Biochemist: The target is a PemK-like, MazF-like toxin of a type II toxin-antitoxin system from Micrococcales: MTKMLRGEVWRATVSEAGPKLWVVVSHNARNRGFDSVLAVRVTTTNKNAQLPTAFEVPPNECIHGWIMCDTLTEIWEDDLVEQSAVGAVSSAVMKPLESHLLAALGY

The starting binder is a nanobody: EVQLVESGGGLVQAGESLRLSCAASGSVFSILYWGWYRQPPGKQREGVAAIKSGGSTYYAESVKGRFAISKANAKNTVYLQMNSLRPEDTAVYYCKVRLEGRSYWGQGTQVTVSS

This is the structural model for those sequences.
């Protein structure tokens, strides 16, 4: 059973660069029906803040930094570093995230 | 539809080496991820090593520097070279692939390391 849901933030290792934070963006019907989710990366590195597909996380969220919506990636349950989410982000994050993700896909 | 067959397990002494093989057949063209997992006696299954089609590799901290994963693309086979084996490496070792949003597992091969 998948345990990752849309809006949740998970720590996962998908490359040799080590664990990173990921915001789940795929629809929960997909999240329940498959062994993976689609997610975008959170970064604290300022150089990515200038991209039109990145935006800064507003205050009072479970994470801080920038969400890079051009990093859409498939995250699998066995990529997870921990067995629980860091937390979930609010609609104040998910709404701009959707816009930036569409821009990253050319819409 | 992928079939996975692991081989190469056995009984060895601490400090010795083994090489595990996982041969894939069926719809192998679309496999982009190969992983080795193990289940020690009385414990949960844990990740050991993985390789992606682009060559990126991952290792559990407990095996880093001792184990090496590799892939022979022409044979649709991945290998796990296990050096400097320890009794705590004793487990059933499983091969896993990811295909179209789902995981497929082999039946496993036993590795036993005696002190």
């Amino acid at each position: 059973m998948t345990k990752m849901l849309r809006g949740e933030v998970w720590r996962a290792t998908v490359s040799e660069a080590g664990p990173k934070l990921w915001v789940v963006v795929s629809h929960n019907a997909r999240n329940r029906g498959f062994d993976s989710v689609l997610a975008v990366r959170v970064t604290t590195t300022n150089k990515n803040a200038q991209l039109p597909t990145a935006f800064e996380v507003p205050p009072n969220e479970c994470i801080h930094g920038w969400i890079m919506c051009d990093t859409l990636t498939e995250i699998w349950e066995d990529d997870l570093v921990e067995q629980s989410a860091v937390g979930a982000v609010s609609s104040a994050v998910m709404k701009p995230l959707e816009s930036h993700l569409l821009a990253a896909l050319g819409y | 539809e992928v079939q996975l067959v692991e081989s190469g397990g056995g009984l060895v002494q601490a400090g010795e080496s083994l090489r595990l093989s996982c041969a894939a057949s069926g719809s192998v063209f679309s496999i982009l991820y190969w992983g080795w997992y193990r289940q020690p006696p009385g414990k949960q299954r844990e990740g050991v090593a993985a390789i992606k089609s682009g060559g990126s590799t991952y290792y559990a901290e407990s095996v880093k520097g001792r184990f090496a994963i590799s892939k022979a693309n022409a044979k649709n086979t991945v290998y796990l070279q296990m050096n400097s084996l320890r009794p705590e490496d004793t487990a059933v070792y499983y091969c896993k692939v990811r295909l179209e949003g789902r995981s497929y597992w082999g039946q496993g091969t036993q590795v036993t390391v005696s002190s």

Where do they meet?

Structural biologist: Mainly at the target's Gly33 to Ser36 stretch and an acidic patch, Glu77 to Asp79, beside Trp76. Numbering runs sequentially along each chain, without an antibody scheme. All structures and outcomes here are computed rather than measured.

Biochemist: The first step makes the binder mutations p.Lys52Arg, p.Gly101Ala and p.Arg102Thr. The old residues hydrogen-bond to the target backbone at Val14, Asp35 and Gly33, respectively. Does the variant lose predicted affinity?

Structural biologist: Yes, a great deal, and no reliable pose emerges. Disturbing those bonds may be responsible. The starting design remains the incumbent, our best so far.

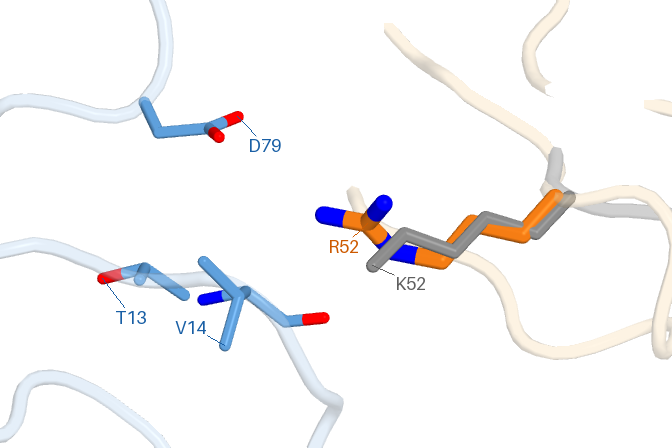
Binder p.Lys52Arg is overlaid on the earlier pose near target Thr13, Val14 and Asp79, with the old side chain gray, the new orange and target residues blue. These views use one predicted model apiece and draw its polar contacts as dashes; the text goes by what most predictions agree on, which may be fewer bonds.

Biochemist: Next come p.Arg98Leu, p.Glu100Met and p.Gly101Met in CDR3. Arg98 lies against target Trp76 and salt-bridges Asp78 and Asp79, Glu100 grazes Phe34, and Gly101 bonds to Asp35. Is this modelled as a poorer binder?

Structural biologist: Yes, far poorer, with no clear placement. Leucine cannot pair with carboxylates, which plausibly contributes.

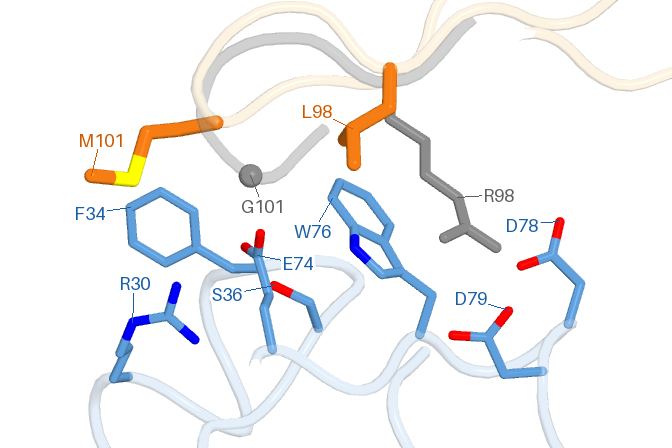
Binder p.Gly101Met and p.Arg98Leu are overlaid near target Phe34, Trp76, Asp78 and Asp79.

Biochemist: Can p.Tyr33Phe with p.Arg98Pro be regarded as beneficial? CDR1's Tyr33 only brushes target Asp78, one of Arg98's partners.

Structural biologist: No, the pair is predicted to be strongly detrimental, leaving contacts uncertain. Proline removes the charge and may distort CDR3.

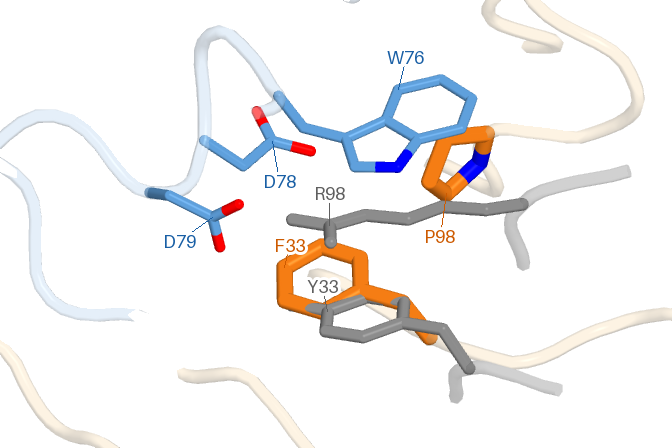
Binder p.Arg98Pro and p.Tyr33Phe appear with target Trp76, Asp78 and Asp79.

Biochemist: Do p.Lys52Arg, p.Arg98Met and p.Arg102Ile cost affinity? The originals contact target Val14, the acidic patch and Gly33.

Structural biologist: Yes, predicted affinity falls sharply, without a dependable pose. Methionine keeps much of arginine's reach but no charge, so lost salt bridges are one suspect.

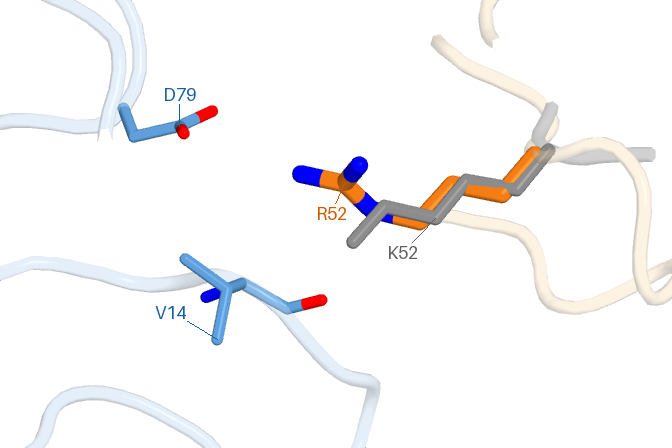
Binder p.Lys52Arg is overlaid near target Val14 and Asp79.

Biochemist: Take p.Lys52Tyr, p.Arg98Trp and p.Ser103Lys. The first two sites contact target Val14 and the acidic patch, while Ser103's backbone bonds to Asp35. Is this a poorer binder than the incumbent?

Structural biologist: Yes, much poorer in the prediction, with its position unresolved. The new lysine apparently cannot offset the other changes.

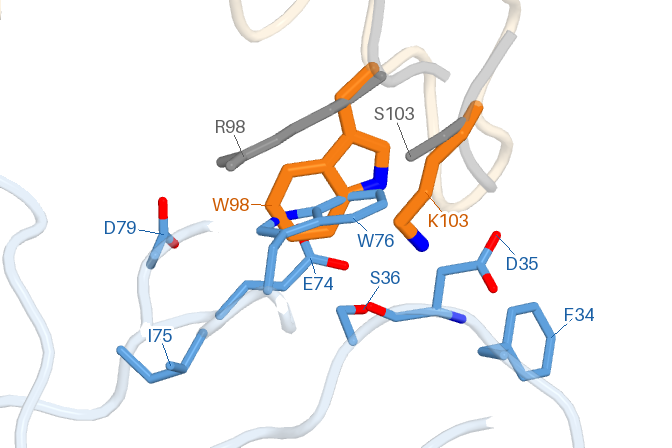
Binder p.Arg98Trp and p.Ser103Lys are overlaid near target Asp35, Trp76 and Asp79.

Biochemist: Are p.Tyr33Pro, p.Gly101Ser and p.Arg102Lys beneficial? The old residues skim target Asp78 and bond to Asp35 and Gly33.

Structural biologist: No, they are computed to be very detrimental, and give no trustworthy contacts. Adding proline and removing glycine both restrict the backbone, perhaps reshaping the loops.

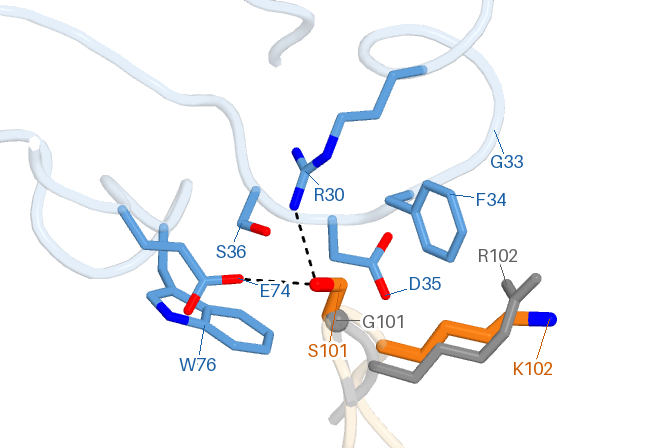
Binder p.Gly101Ser and p.Arg102Lys appear with target Gly33, Phe34 and Asp35.

Biochemist: With p.Tyr33Lys and p.Thr57Tyr, the replaced residues only graze target Asp78 and Glu16. Is affinity lost?

Structural biologist: Yes, the predicted loss is large, and no convincing pose remains. Such faint contacts don't explain it, but extra positive charge seems no guarantee near this acidic patch.

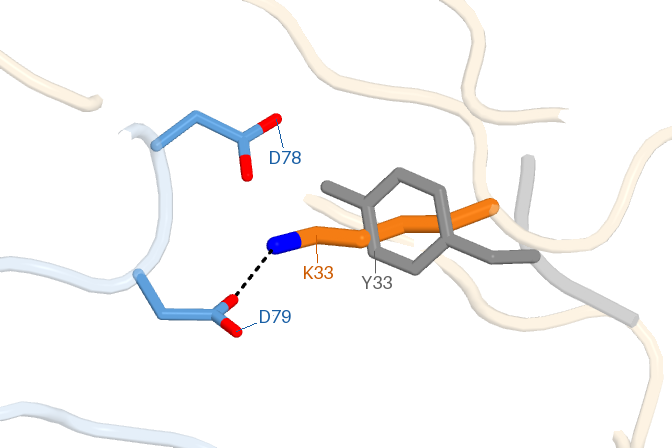
Binder p.Tyr33Lys appears with target Asp78 and Asp79.

Biochemist: Do p.Tyr58Arg and p.Arg98Phe make a poorer binder? CDR2's Tyr58 rests on target Ser15, and Arg98 on Trp76 beside its salt bridges.

Structural biologist: Yes, a far poorer one is predicted, with no settled orientation. Phenylalanine might suit tryptophan, but offers the aspartates no countercharge.

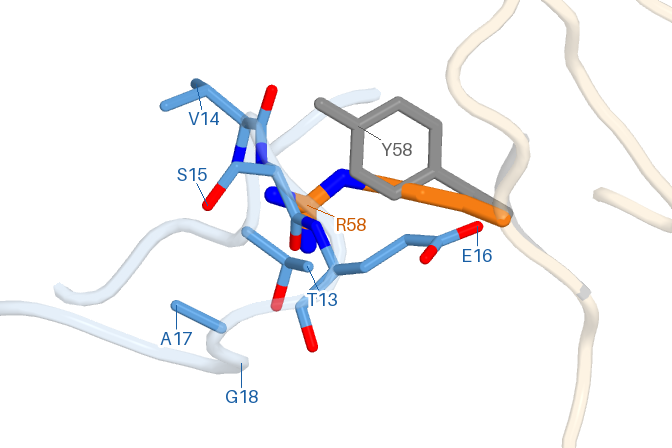
Binder p.Tyr58Arg is overlaid near target Val14, Ser15 and Glu16.

Biochemist: Consider p.Val28Thr, p.Leu32Ser and p.Ser103Tyr. The two CDR1 residues lack stable contacts, and Ser103 has its backbone bond to target Asp35. Does engagement benefit?

Structural biologist: Yes, predicted binding improves, making this the incumbent. Tyr103 keeps that bond, nestles against target Asp35, Trp76 and Asp78, and hydrogen-bonds to Asp78's side chain and the Glu77 and Asp78 backbone. Its ring and hydroxyl probably help by bridging both parts of the site, though the CDR1 mutations could contribute.

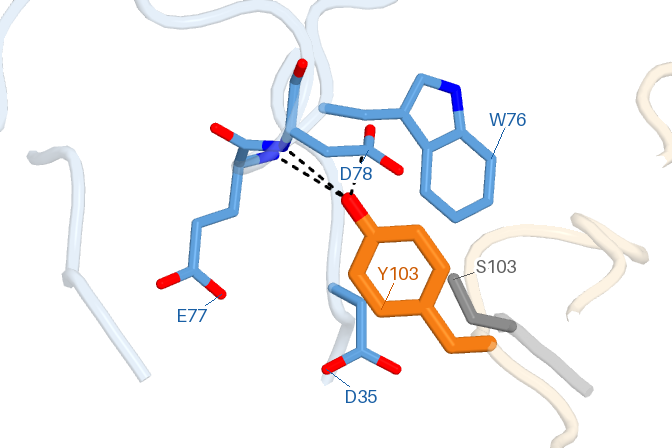
Binder p.Ser103Tyr appears with target Asp35, Trp76, Glu77 and Asp78.

Biochemist: Now p.Lys52Phe and p.Tyr103Ser replace the lysine bonded to target Val14 and that bridging tyrosine. Does affinity drop?

Structural biologist: Yes, steeply in the model, which finds no firm pose. Serine presumably cannot span the site, but losing lysine may matter too.

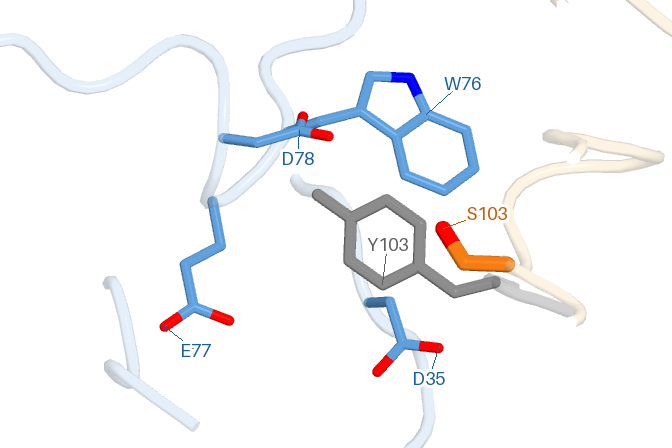
Binder p.Tyr103Ser is overlaid near target Asp35, Trp76, Glu77 and Asp78.

Biochemist: What about p.Leu99Gly, p.Glu100Gln and p.Arg102Tyr? Leu99 brushes target Trp76, Glu100 brushes Phe34, and Arg102 bonds to Gly33. Is this a poorer binder?

Structural biologist: No, it is predicted to be better and becomes the incumbent. Gly99 still grazes target Trp76, Gln100 has no lasting contact, and Tyr102 lies against Phe34. Elsewhere, binder Tyr33 settles against Asp78, and Lys52 trades Val14 for salt bridges to Asp78 and Asp79, while binder Tyr37 and Lys96 lose their bonds to Asp78. Aromatic packing and a more flexible loop may allow this rearrangement, but no mutation is isolated.

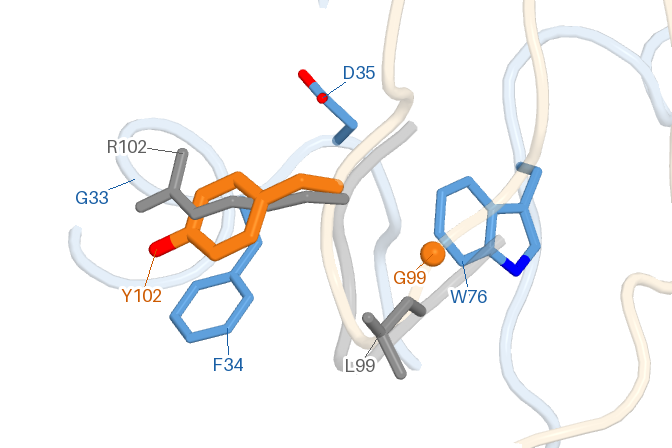
Binder p.Arg102Tyr and p.Leu99Gly appear with target Gly33, Phe34, Asp35 and Trp76.

Biochemist: Can p.Lys52Val, p.Gly101Ala and p.Tyr102Thr count as beneficial? Those positions supply the new salt bridges, a backbone bond to target Asp35 and the Phe34 packing.

Structural biologist: No, they are expected to be highly detrimental, and the geometry is uncertain. Valine's missing charge and threonine's missing ring are plausible causes, as is alanine's stiffer backbone.

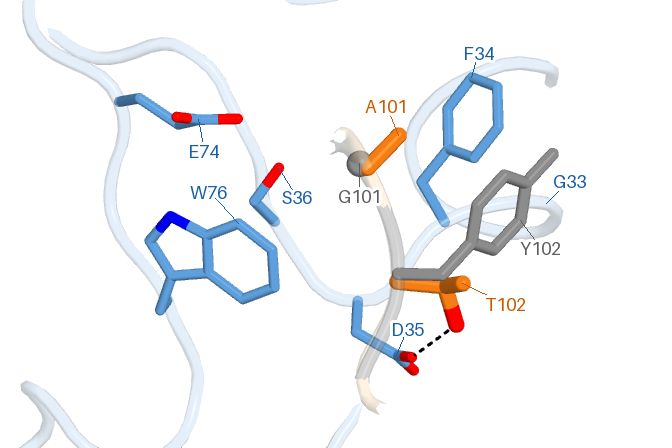
Binder p.Gly101Ala and p.Tyr102Thr appear with target Gly33, Phe34 and Asp35.

Biochemist: Then come p.Gly99Asp, p.Tyr102Phe and p.Tyr103Leu. Gly99 skims target Trp76, Tyr102 meets Phe34, and Tyr103 links Asp35 to the acidic patch. Is affinity lost?

Structural biologist: Yes, computed affinity falls heavily, with no credible pose. Leucine lacks the hydrogen-bonding hydroxyl, and the acidic surface may repel aspartate.

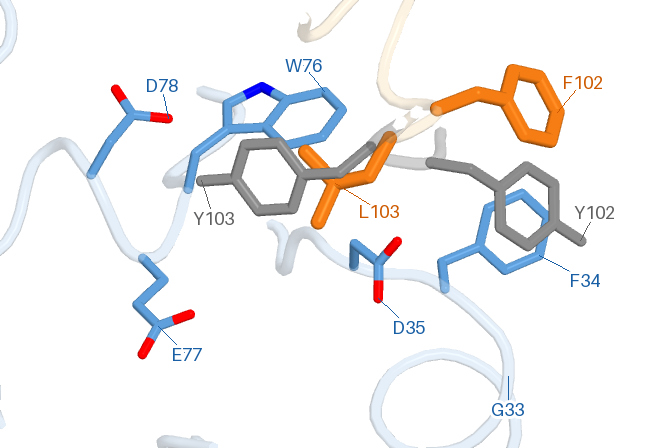
Binder p.Tyr103Leu and p.Tyr102Phe are overlaid near target Phe34, Asp35, Trp76 and Asp78.

Biochemist: For p.Ser30Gly in CDR1 and p.Tyr58Asn in CDR2, neither old residue now touches the target consistently. Is the variant a poorer binder?

Structural biologist: No, it is modelled as better and takes over as incumbent. Neither new residue makes a stable contact, although binder Arg98 now also presses against target Asp78. The effect may be indirect, as the contacts don't reveal how it arises.

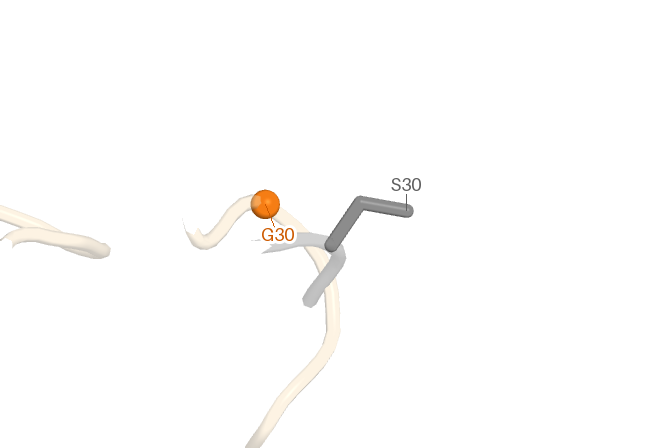
Binder p.Ser30Gly is shown with the old binder overlaid on the new pose and no target residue close enough to draw.

Biochemist: Do p.Arg98Asn and p.Gly99Val benefit engagement? Arg98 holds target Trp76, Asp78 and Asp79, while Gly99 just reaches Trp76.

Structural biologist: No, predicted binding suffers greatly, and placement is unreliable. Asparagine, like every other replacement tried for Arg98, cannot form salt bridges, which likely contributes.

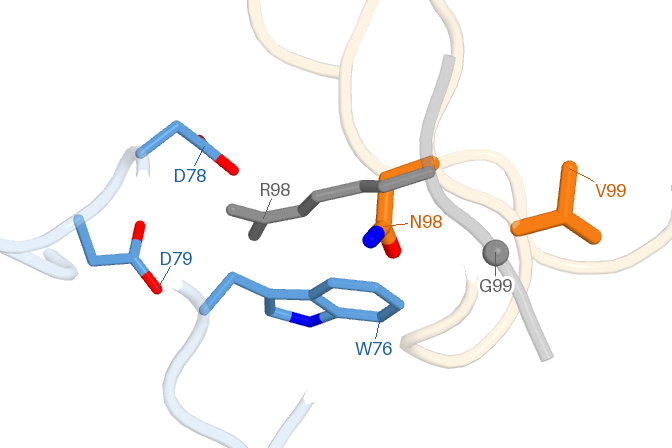
Binder p.Arg98Asn and p.Gly99Val are overlaid near target Trp76, Asp78 and Asp79.

Biochemist: And p.Thr28Asp, p.Tyr102Gln and p.Tyr103Phe? Thr28 has no regular partner. Tyr102 meets target Phe34 and now bonds to Gly33's backbone, while Tyr103 keeps its hydrogen bonds and touches Met1, Asp35 and Trp76 through Asp78. Does this variant lose affinity?

Structural biologist: Yes, a large loss is predicted, without a defined pose. Phenylalanine keeps the ring but drops the hydroxyl, suggesting its bonds matter, though either accompanying mutation could be responsible.

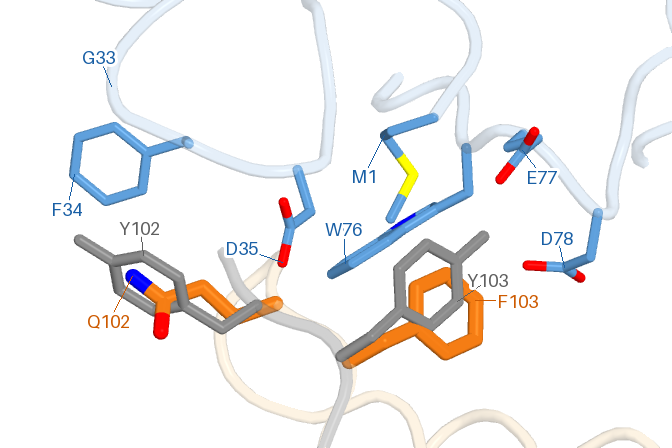
Binder p.Tyr103Phe and p.Tyr102Gln are overlaid near target Phe34, Asp35, Trp76, Glu77 and Asp78.

Biochemist: Which design is best overall?

Structural biologist: The one carrying p.Val28Thr, p.Ser30Gly, p.Leu32Ser, p.Tyr58Asn, p.Leu99Gly, p.Glu100Gln, p.Arg102Tyr and p.Ser103Tyr. It is predicted to bind far better than the start, with moderate confidence in its interface: EVQLVESGGGLVQAGESLRLSCAASGSTFGISYWGWYRQPPGKQREGVAAIKSGGSTNYAESVKGRFAISKANAKNTVYLQMNSLRPEDTAVYYCKVRGQGYYYWGQGTQVTVSS

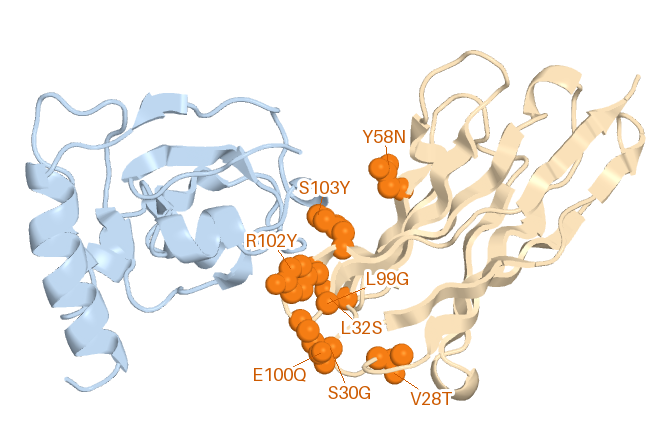
The final complex shows the target in pale blue and the binder in pale orange, with side chains that differ from the start as orange spheres.

Biochemist: So what does this target want from a binder?

Structural biologist: The predictions favor long, positive side chains, binder Lys52 and Arg98, facing target Asp78 and Asp79, with binder Tyr33 packed alongside. In CDR3 they favor a small, flexible Gly101 pairing backbones with target Asp35, an aromatic Tyr102 against Phe34, and Tyr103 offering both a ring to Trp76 and a hydroxyl to the acidic patch.

They argue against neutral residues at binder positions 52 and 98, larger ones at 101, and giving up the tyrosines at 33, 102 or 103. Because every step combines mutations, each of these preferences remains an inference.